The target is a winged helix-turn-helix transcriptional regulator from the Terrabacteria group.

Target sequence: MGANANAESAAAVVDRGLRALADGNRRAILAAVRDEPRAVGELAGTLALSQQVVSHHLRVLRDAELVEETRDGTRHLFAVRTDGLVAVRDYLDRFWPTHLARLKAAVEGGARNRGGDPAHEHGDGDASAGRGHPRA

Starting minibinder: SDDYYKYFTEEDKEIFVISVFFLSILYGRMVPPGSEKSKLIDALIKKYFNKLANGEYKGVVENFNKEAKEIVESN

Backbone model:
């Protein structure tokens, strides 16, 4: 029962991060905060999304440990969380030839895992399956 | 040698976009803003997203990662 999670933690972190980035709006948000922190209202205006939608995506990104919230007076700002990205880079650098298959599986399988449900910071949901079928 | 790209559909191309995007955020954060390395990383990011936009997926993730790492680690 007790798993040896430490070695698999890095793989799980990578999978959660990649599943969180399977959404184009979440990628746009992360790009918008790459160089400096921003508030929800700024992101909503810049990306032409409602503040409610941006807040939801930021929660998913935060649960995947890709952003962190900080405060500046009364403002809640969101910034990229660098420590998690370094761990993912180190893992990808060592295992890149196999990650294409894992990324594809994460994108295709994520729909079965309660889809970014709360939870917790698991982030090991295999979201979105079936989206790869061509609709032509 | 890497002909597996031939079996990817239009929906599968997101996999390459997500991977290059993830690495672009990572490497963009690993250099000081405004530095010469930052300018090189930004140019590399633009180069590789242009490749993706033109449907060039073969080796894109691996080559981006290698070139970006060389920029970050140069000295």
């Amino acid at each position: 029962m007790g798993a040896n999670a430490n070695a698999e933690s890095a793989a799980a972190v990578v999978d959660r991060g990649l599943r969180a980035l399977a959404d184009g709006n979440r990628r746009a948000i992360l790009a918008a905060v790459r160089d400096e922190p921003r508030a929800v209202g700024e992101l909503a205006g810049t990306l032409a999304l409602s503040q409610q939608v941006v807040s939801h995506h930021l929660r998913v990104l935060r649960d995947a440990e890709l952003v962190e919230e900080t405060r500046d007076g009364t403002r809640h700002l969101f910034a990229v969380r660098t420590d998690g990205l370094v761990a993912v880079r180190d893992y990808l650098d060592r295992f890149w030839p196999t990650h294409l298959a894992r990324l594809k599986a994460a994108v295709e399988g994520g729909a079965r895992n309660r889809g970014g449900d709360p939870a917790h910071e698991h982030g090991d949901g295999d979201a979105s399956a079936g989206r790869g079928h061509p609709r032509a | 040698s890497d002909d597996y790209y031939k079996y990817f559909t239009e929906e599968d191309k997101e996999i390459f976009v997500i991977s290059v995007f993830f690495l672009s955020i990572l490497y963009g954060r690993m250099v000081p803003p405004g530095s010469e390395k930052s300018k090189l990383i930004d140019a590399l990011i633009k180069k590789y997203f242009n490749k993706l936009a033109n449907g060039e997926y073969k080796g894109v993730v691996e080559n981006f990662n290698k070139e970006a790492k060389e920029i970050v680690e140069s000295n």

All structures and binding effects here came from a computer model and its scoring of the interface, not from measurement.

The first mutant combined E to M at position 11 with Y to D at position 27, both in the binder's second helix. The starting design had no reliable placement on the target, so neither old residue could be assigned contacts. Predicted binding was weaker, and the start remained the incumbent, the design to beat. The mutant could not be placed reliably either, leaving no contacts to explain the result.

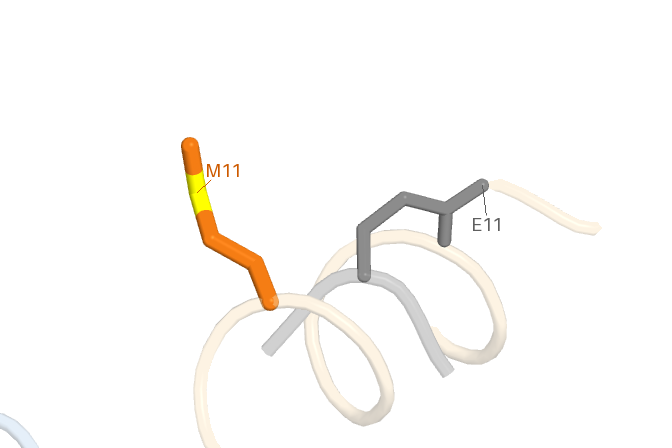
E to M at position 11, with the old side chain gray and the new one orange; target residues, blue in the close-ups, are too distant to appear here. Each close-up shows one of several predicted models, with close polar atoms joined by dashes; only those that persist from model to model count as bonds in the text.

Next came I to W at position 18, also in helix 2, where the isoleucine's partners were likewise unknown. This mutant was inferior by the score. Its position on the target stayed uncertain, so the idea that tryptophan was too bulky for the site is only a guess.

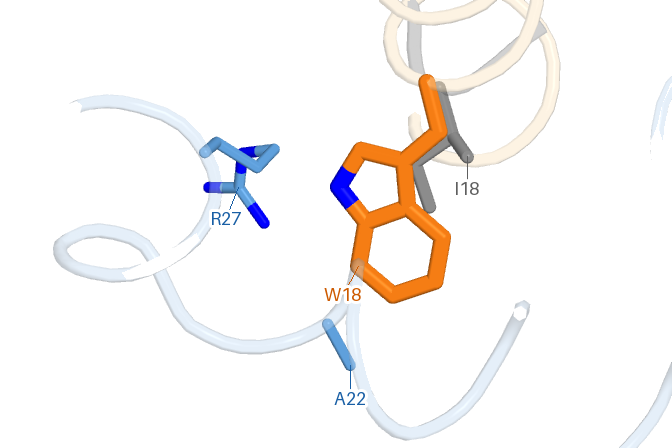
I to W at position 18, overlaid near target A22 and R27.

I to N at position 25 in helix 2 was paired with N to R at position 65 in helix 4. Neither original residue had contacts that could be trusted. The modelled interface deteriorated, and no dependable binding mode emerged. Asparagine is more polar than isoleucine and a poorer helix former, which may have mattered, but the two swaps were not separated.

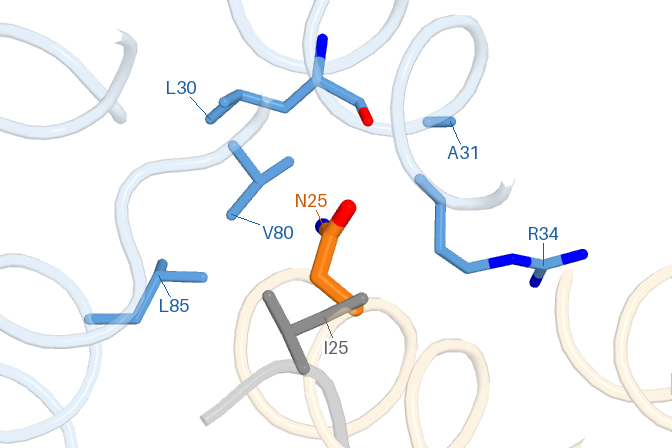
I to N at position 25, with target L30, A31, R34, V80 and L85.

R to I at position 29 replaced a long, charged side chain in helix 2, its partners undefined, with a branched hydrophobic one. Predicted binding was reduced relative to the start. The mutant also lacked a credible placement, so the structures offered no explanation.

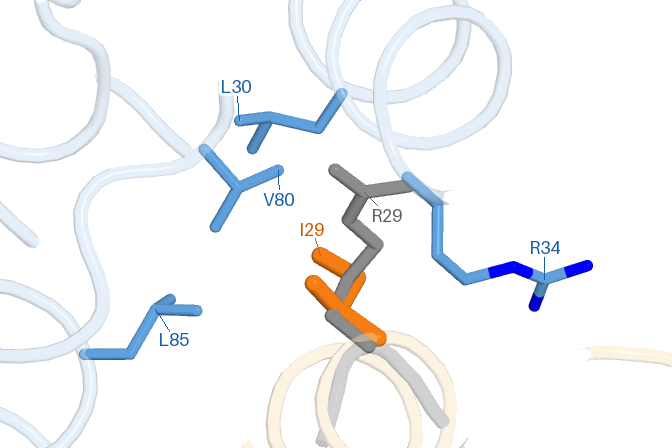
R to I at position 29, overlaid beside target L30, R34, V80 and L85.

I to L at position 15 exchanged one isomer for another in helix 2, again with no established contacts for the old residue. Predicted binding was far stronger, and this mutant became the incumbent. The binder now had a well-defined position, with its L15 resting against target L18, F95 and W96. Isoleucine branches right beside the backbone, whereas leucine branches one carbon farther out and is more comfortable in a helix. That shape probably suited this hydrophobic patch better.

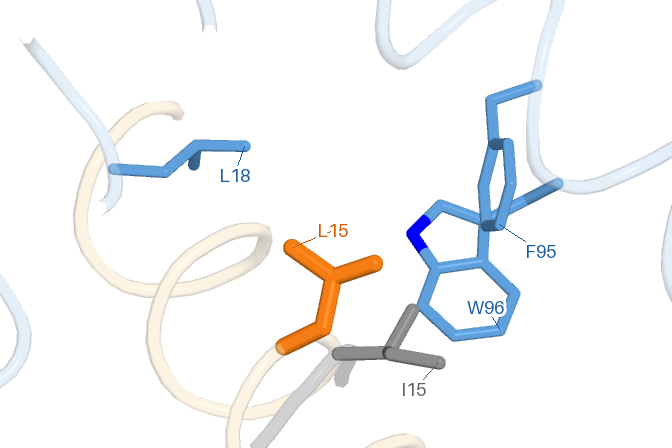
I to L at position 15, overlaid against target L18, F95 and W96.

On that background, Y to N at position 7 was combined with G to K at position 28. Binder Y7, in helix 1, had lain against target V107 and P134, while G28, in helix 2, grazed target R34 and D35. The modelled interface deteriorated sharply. N7 held no steady contact, and K28 put its positive charge against target R34. The binder shifted, and its F8 lost target W96, L100 and L103, although other residues picked up W96 and L100. Both the missing ring and charge repulsion were plausible causes.

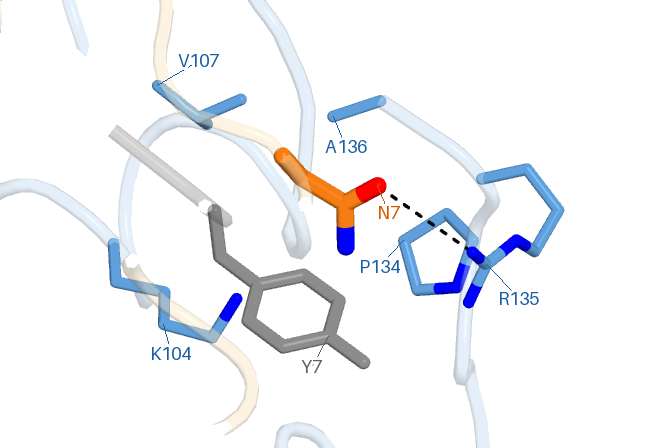
Y to N at position 7, with target K104, V107 and P134.

Another mutant carried I to V at position 18 and F to W at position 21, about a turn apart on helix 2. In the incumbent, binder I18 met target L18, L21 and A22, and binder F21 met target L21, R27 and L30. By the score, the pair was far inferior. The model could no longer place the binder with confidence. Shrinking one side chain while enlarging its neighbour may have spoiled a close fit, though either swap alone could have been responsible.

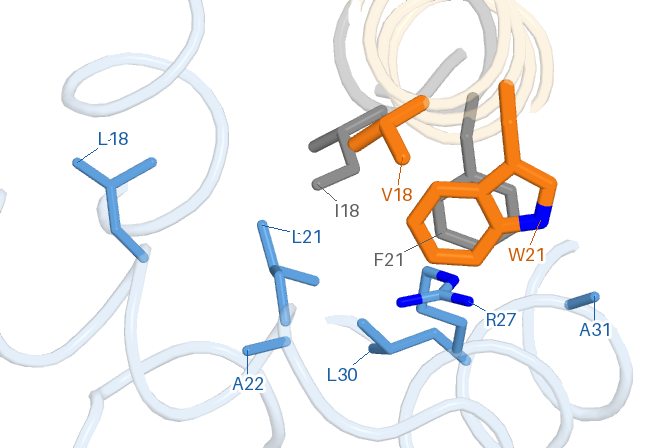
I to V at position 18 and F to W at position 21, among target L18, L21, A22, R27, L30 and A31.

E to M at position 14 altered a helix 2 residue with no persistent target contact. Predicted binding was weaker. The methionine only brushed target A22, and the binder moved on the target. The swap seems to have added hydrophobic surface without finding much to bury it against.

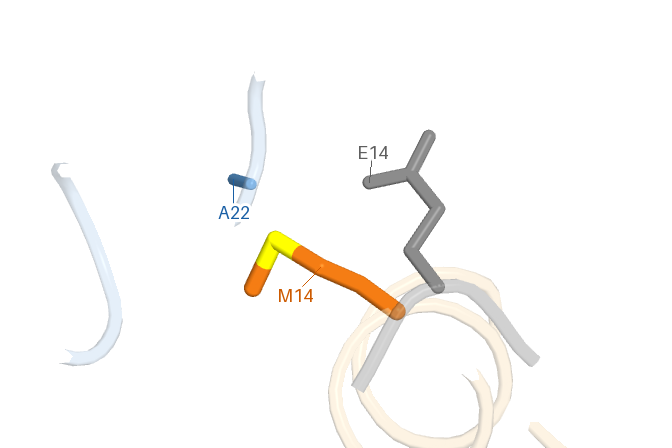
E to M at position 14, beside target A22.

F to N at position 16 changed the helix 2 residue that leaned on target W96. Predicted binding was greatly reduced, and the complex lost its well-defined arrangement. A small polar amide was probably a poor substitute for a phenyl ring against the broad surface of a tryptophan.

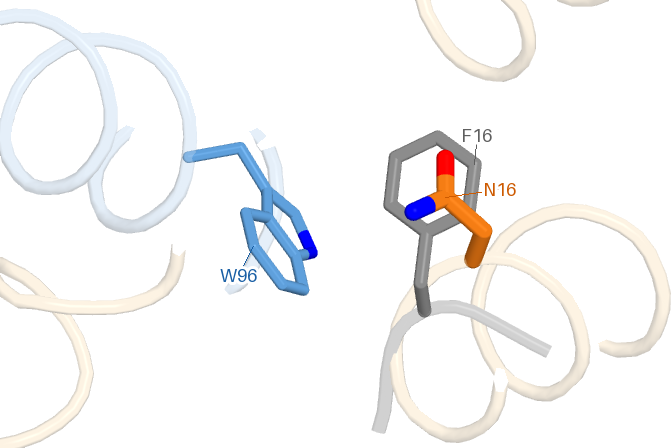
F to N at position 16, superimposed on the earlier complex next to target W96.

Y to Q at position 4 came together with R to W at position 29. Binder Y4, in helix 1, had contacted target K104 and V107 and hydrogen-bonded to E108. Binder R29 had lain against target R34 and V80, with a hydrogen bond to the R34 backbone. The mutant was markedly inferior by the score and had no trustworthy placement. Glutamine lacks tyrosine's flat ring, and tryptophan lacks arginine's flexible reach, so either end of the interface could have suffered.

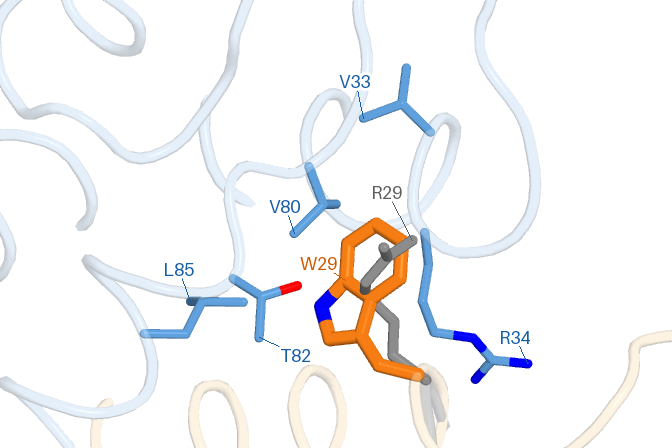
R to W at position 29, superimposed on the earlier complex with target V33, R34, V80, T82 and L85.

The next pair was G to E at position 28 and N to F at position 65. The glycine had made only glancing contact with target R34 and D35, and the asparagine had no regular partner. Predicted binding was much weaker. With the mutant's placement uncertain, contacts could not explain why. Glutamate might have crowded the site or repelled target D35, but the new phenylalanine could not be ruled out.

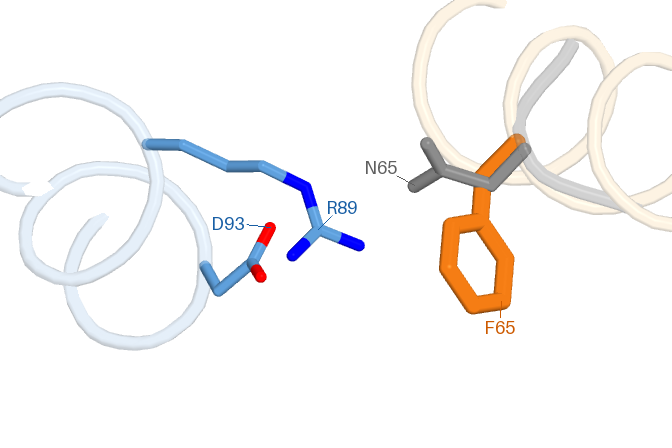
N to F at position 65, superimposed on the earlier complex near target R89 and D93.

R to E at position 29 was tested alone, reversing the charge of the residue that touched target V80 and hydrogen-bonded to the backbone of target R34. The modelled interface deteriorated severely, and no reliable binding mode remained. Glutamate cannot donate a hydrogen bond to a backbone carbonyl, and it is shorter than arginine. Taken with the isoleucine and tryptophan mutants, this suggested that the site favored a long, flexible donor, even though a nearby target arginine might seem to invite an acid.

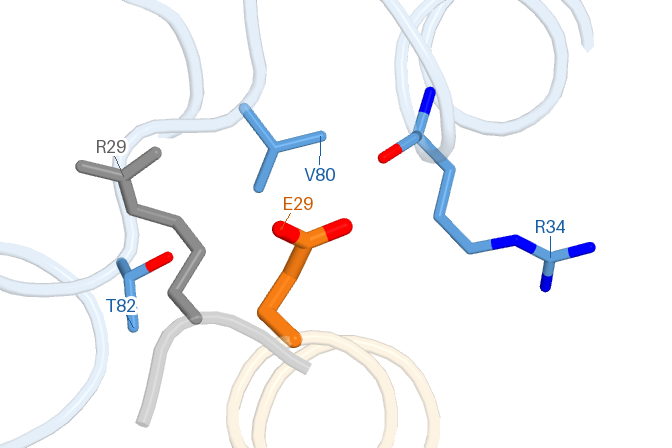
R to E at position 29, with target R34, V80 and T82.

L to V at position 15 shortened the side chain nestled against target L18, F95 and W96. This mutant was far inferior to the incumbent by the score. Valine made no lasting target contact, and the surrounding packing rearranged: binder F8 lost target W96 and L100, while binder F16 moved from W96 to L100. Valine shares isoleucine's branching beside the backbone, so both results pointed to a need for leucine's shape, beyond hydrophobicity alone.

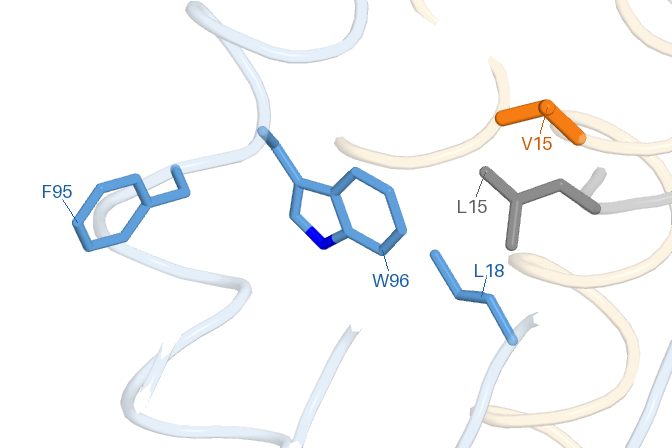
L to V at position 15, with target L18, F95 and W96.

D to I at position 2 was combined with Y to R at position 7. Binder D2, in the N-terminal loop, had no stable partner, whereas Y7 touched target V107 and P134. Predicted binding was substantially reduced. Neither new residue engaged the target steadily, the binder shifted, and its F8 again came away from target W96, L100 and L103. The tyrosine may have helped hold this end in place, although it was never swapped alone.

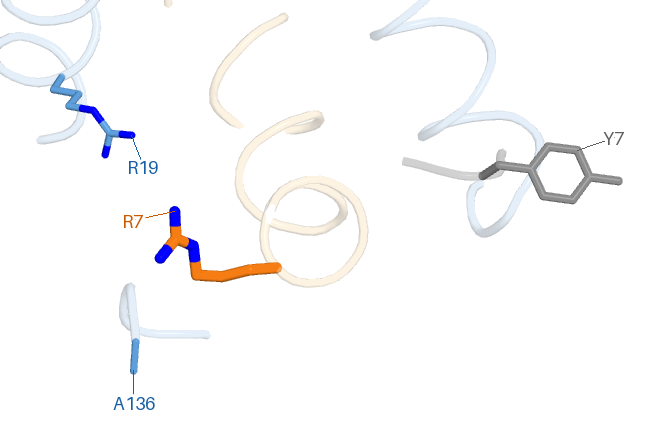
Y to R at position 7, overlaid near target R19 and A136.

F to L at position 8 was paired with S to L at position 38. Binder F8, in the loop after helix 1, had contacted target W96, L100 and L103, and S38, in helix 3, had just reached target R34. The modelled interface improved, and both swaps joined L15 in the incumbent. L8 kept only target L103, while L38 lightly touched target R34 and D35. Elsewhere, binder Y4 gained target L100, binder F22 gained L92, and binder V61 gained W96. A smaller loop residue may have let the surrounding surfaces settle together, but the credit could not be divided between the swaps.

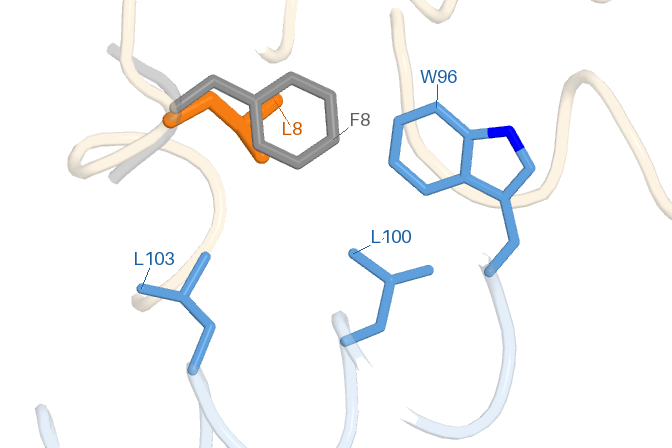
F to L at position 8, with target W96, L100 and L103.

That incumbent then received D to Q at position 12 and F to V at position 16, both in helix 2. Binder D12 had touched and hydrogen-bonded to target H99, and F16 had rested on target W96. Predicted binding was far weaker. V16 still reached W96, but Q12 now bonded to the backbone of target L100 and contacted L100, L103 and K104. The binder shifted, gaining some contacts while helix 1 lost others with target L100, L103 and V107. Losing the histidine bond, the aromatic ring or both may have pulled it out of register.

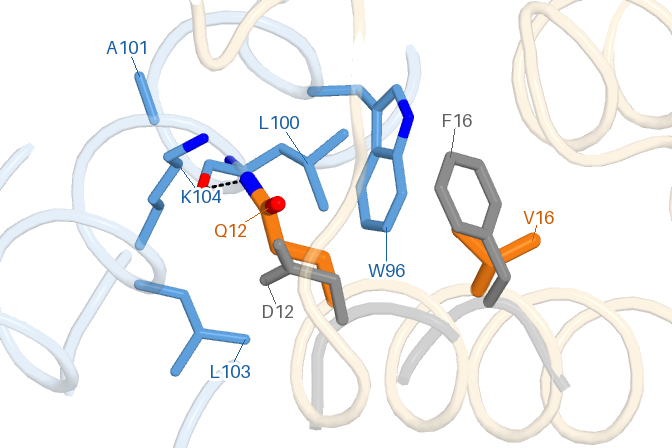
D to Q at position 12 and F to V at position 16, overlaid with target W96, L100, A101, L103 and K104.

F to V at position 22 was made alongside I to K at position 45. Binder F22, in helix 2, had spread across target L21, L85, V88, R89 and L92, while I45, in helix 3, skimmed target R34. The mutant was superior by the score, and both swaps were kept. V22 touched only target L85 and R89, and K45 had no consistent partner. Binder E14 gained target A22 and binder L23 gained R89, while binder F21, I25 and V61 lost target A31, L30 and W96, respectively. The smaller valine perhaps let helix 2 seat differently, but these mixed changes did not clearly explain the gain, and neither swap was isolated.

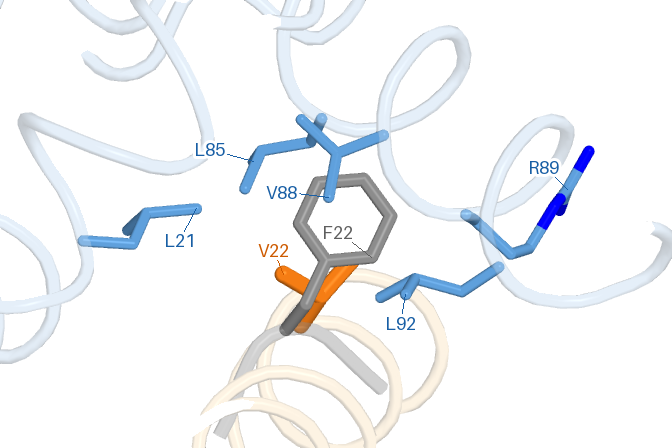
F to V at position 22, with target L21, L85, V88, R89 and L92.

That mutant was the best overall, with a confidently modelled interface and far stronger predicted binding than the start. It carried F to L at position 8, I to L at position 15, F to V at position 22, S to L at position 38 and I to K at position 45.

Final minibinder: SDDYYKYLTEEDKELFVISVFVLSILYGRMVPPGSEKLKLIDALKKKYFNKLANGEYKGVVENFNKEAKEIVESN

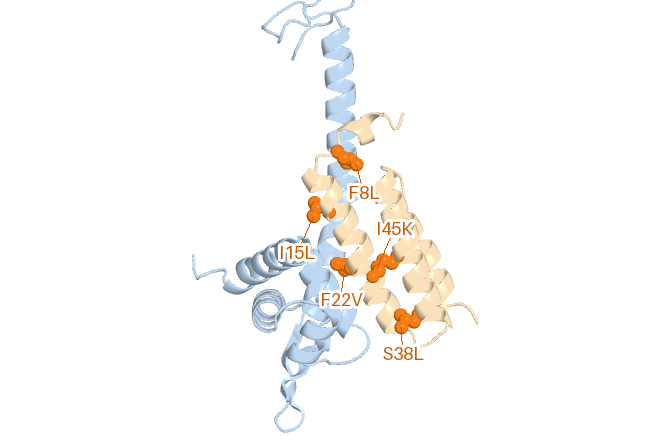
The final complex, with the target pale blue, the binder pale orange and the side chains that differ from the start as orange spheres.

Overall, the predictions favored a binder that laid the hydrophobic face of helix 2 across the target's helices. The clearest preference was for leucine at position 15, against target L18, F95 and W96. Around it, the favored design had an aromatic F16 on target W96, a medium-sized I18 on target L18, L21 and A22, and F21 on target L21, R27 and L30. Binder V22, L23, I25 and L26 extended the aliphatic surface over the region around target L85 and R89. At the N-terminal end, binder tyrosines 4, 5 and 7, together with L8, covered target L100, L103, K104 and V107.

Polar contacts complemented that packing. Binder D12 hydrogen-bonded to target H99, and binder S19 to target W96. Target R34 was held by a backbone hydrogen bond from binder R29, a salt bridge from D42 and packing from L38.

The predictions argued against isoleucine or valine at binder position 15, asparagine at 16, methionine at 14 and replacing the arginine at 29. Less directly, since the evidence came from paired swaps, they discouraged removing Y4, Y7 or D12, or putting a charge at position 28. Extra bulk was no guarantee of stronger predicted binding: every mutant that added a tryptophan fared worse, while smaller aliphatic residues at positions 8 and 22 were favored in combination with their partner swaps.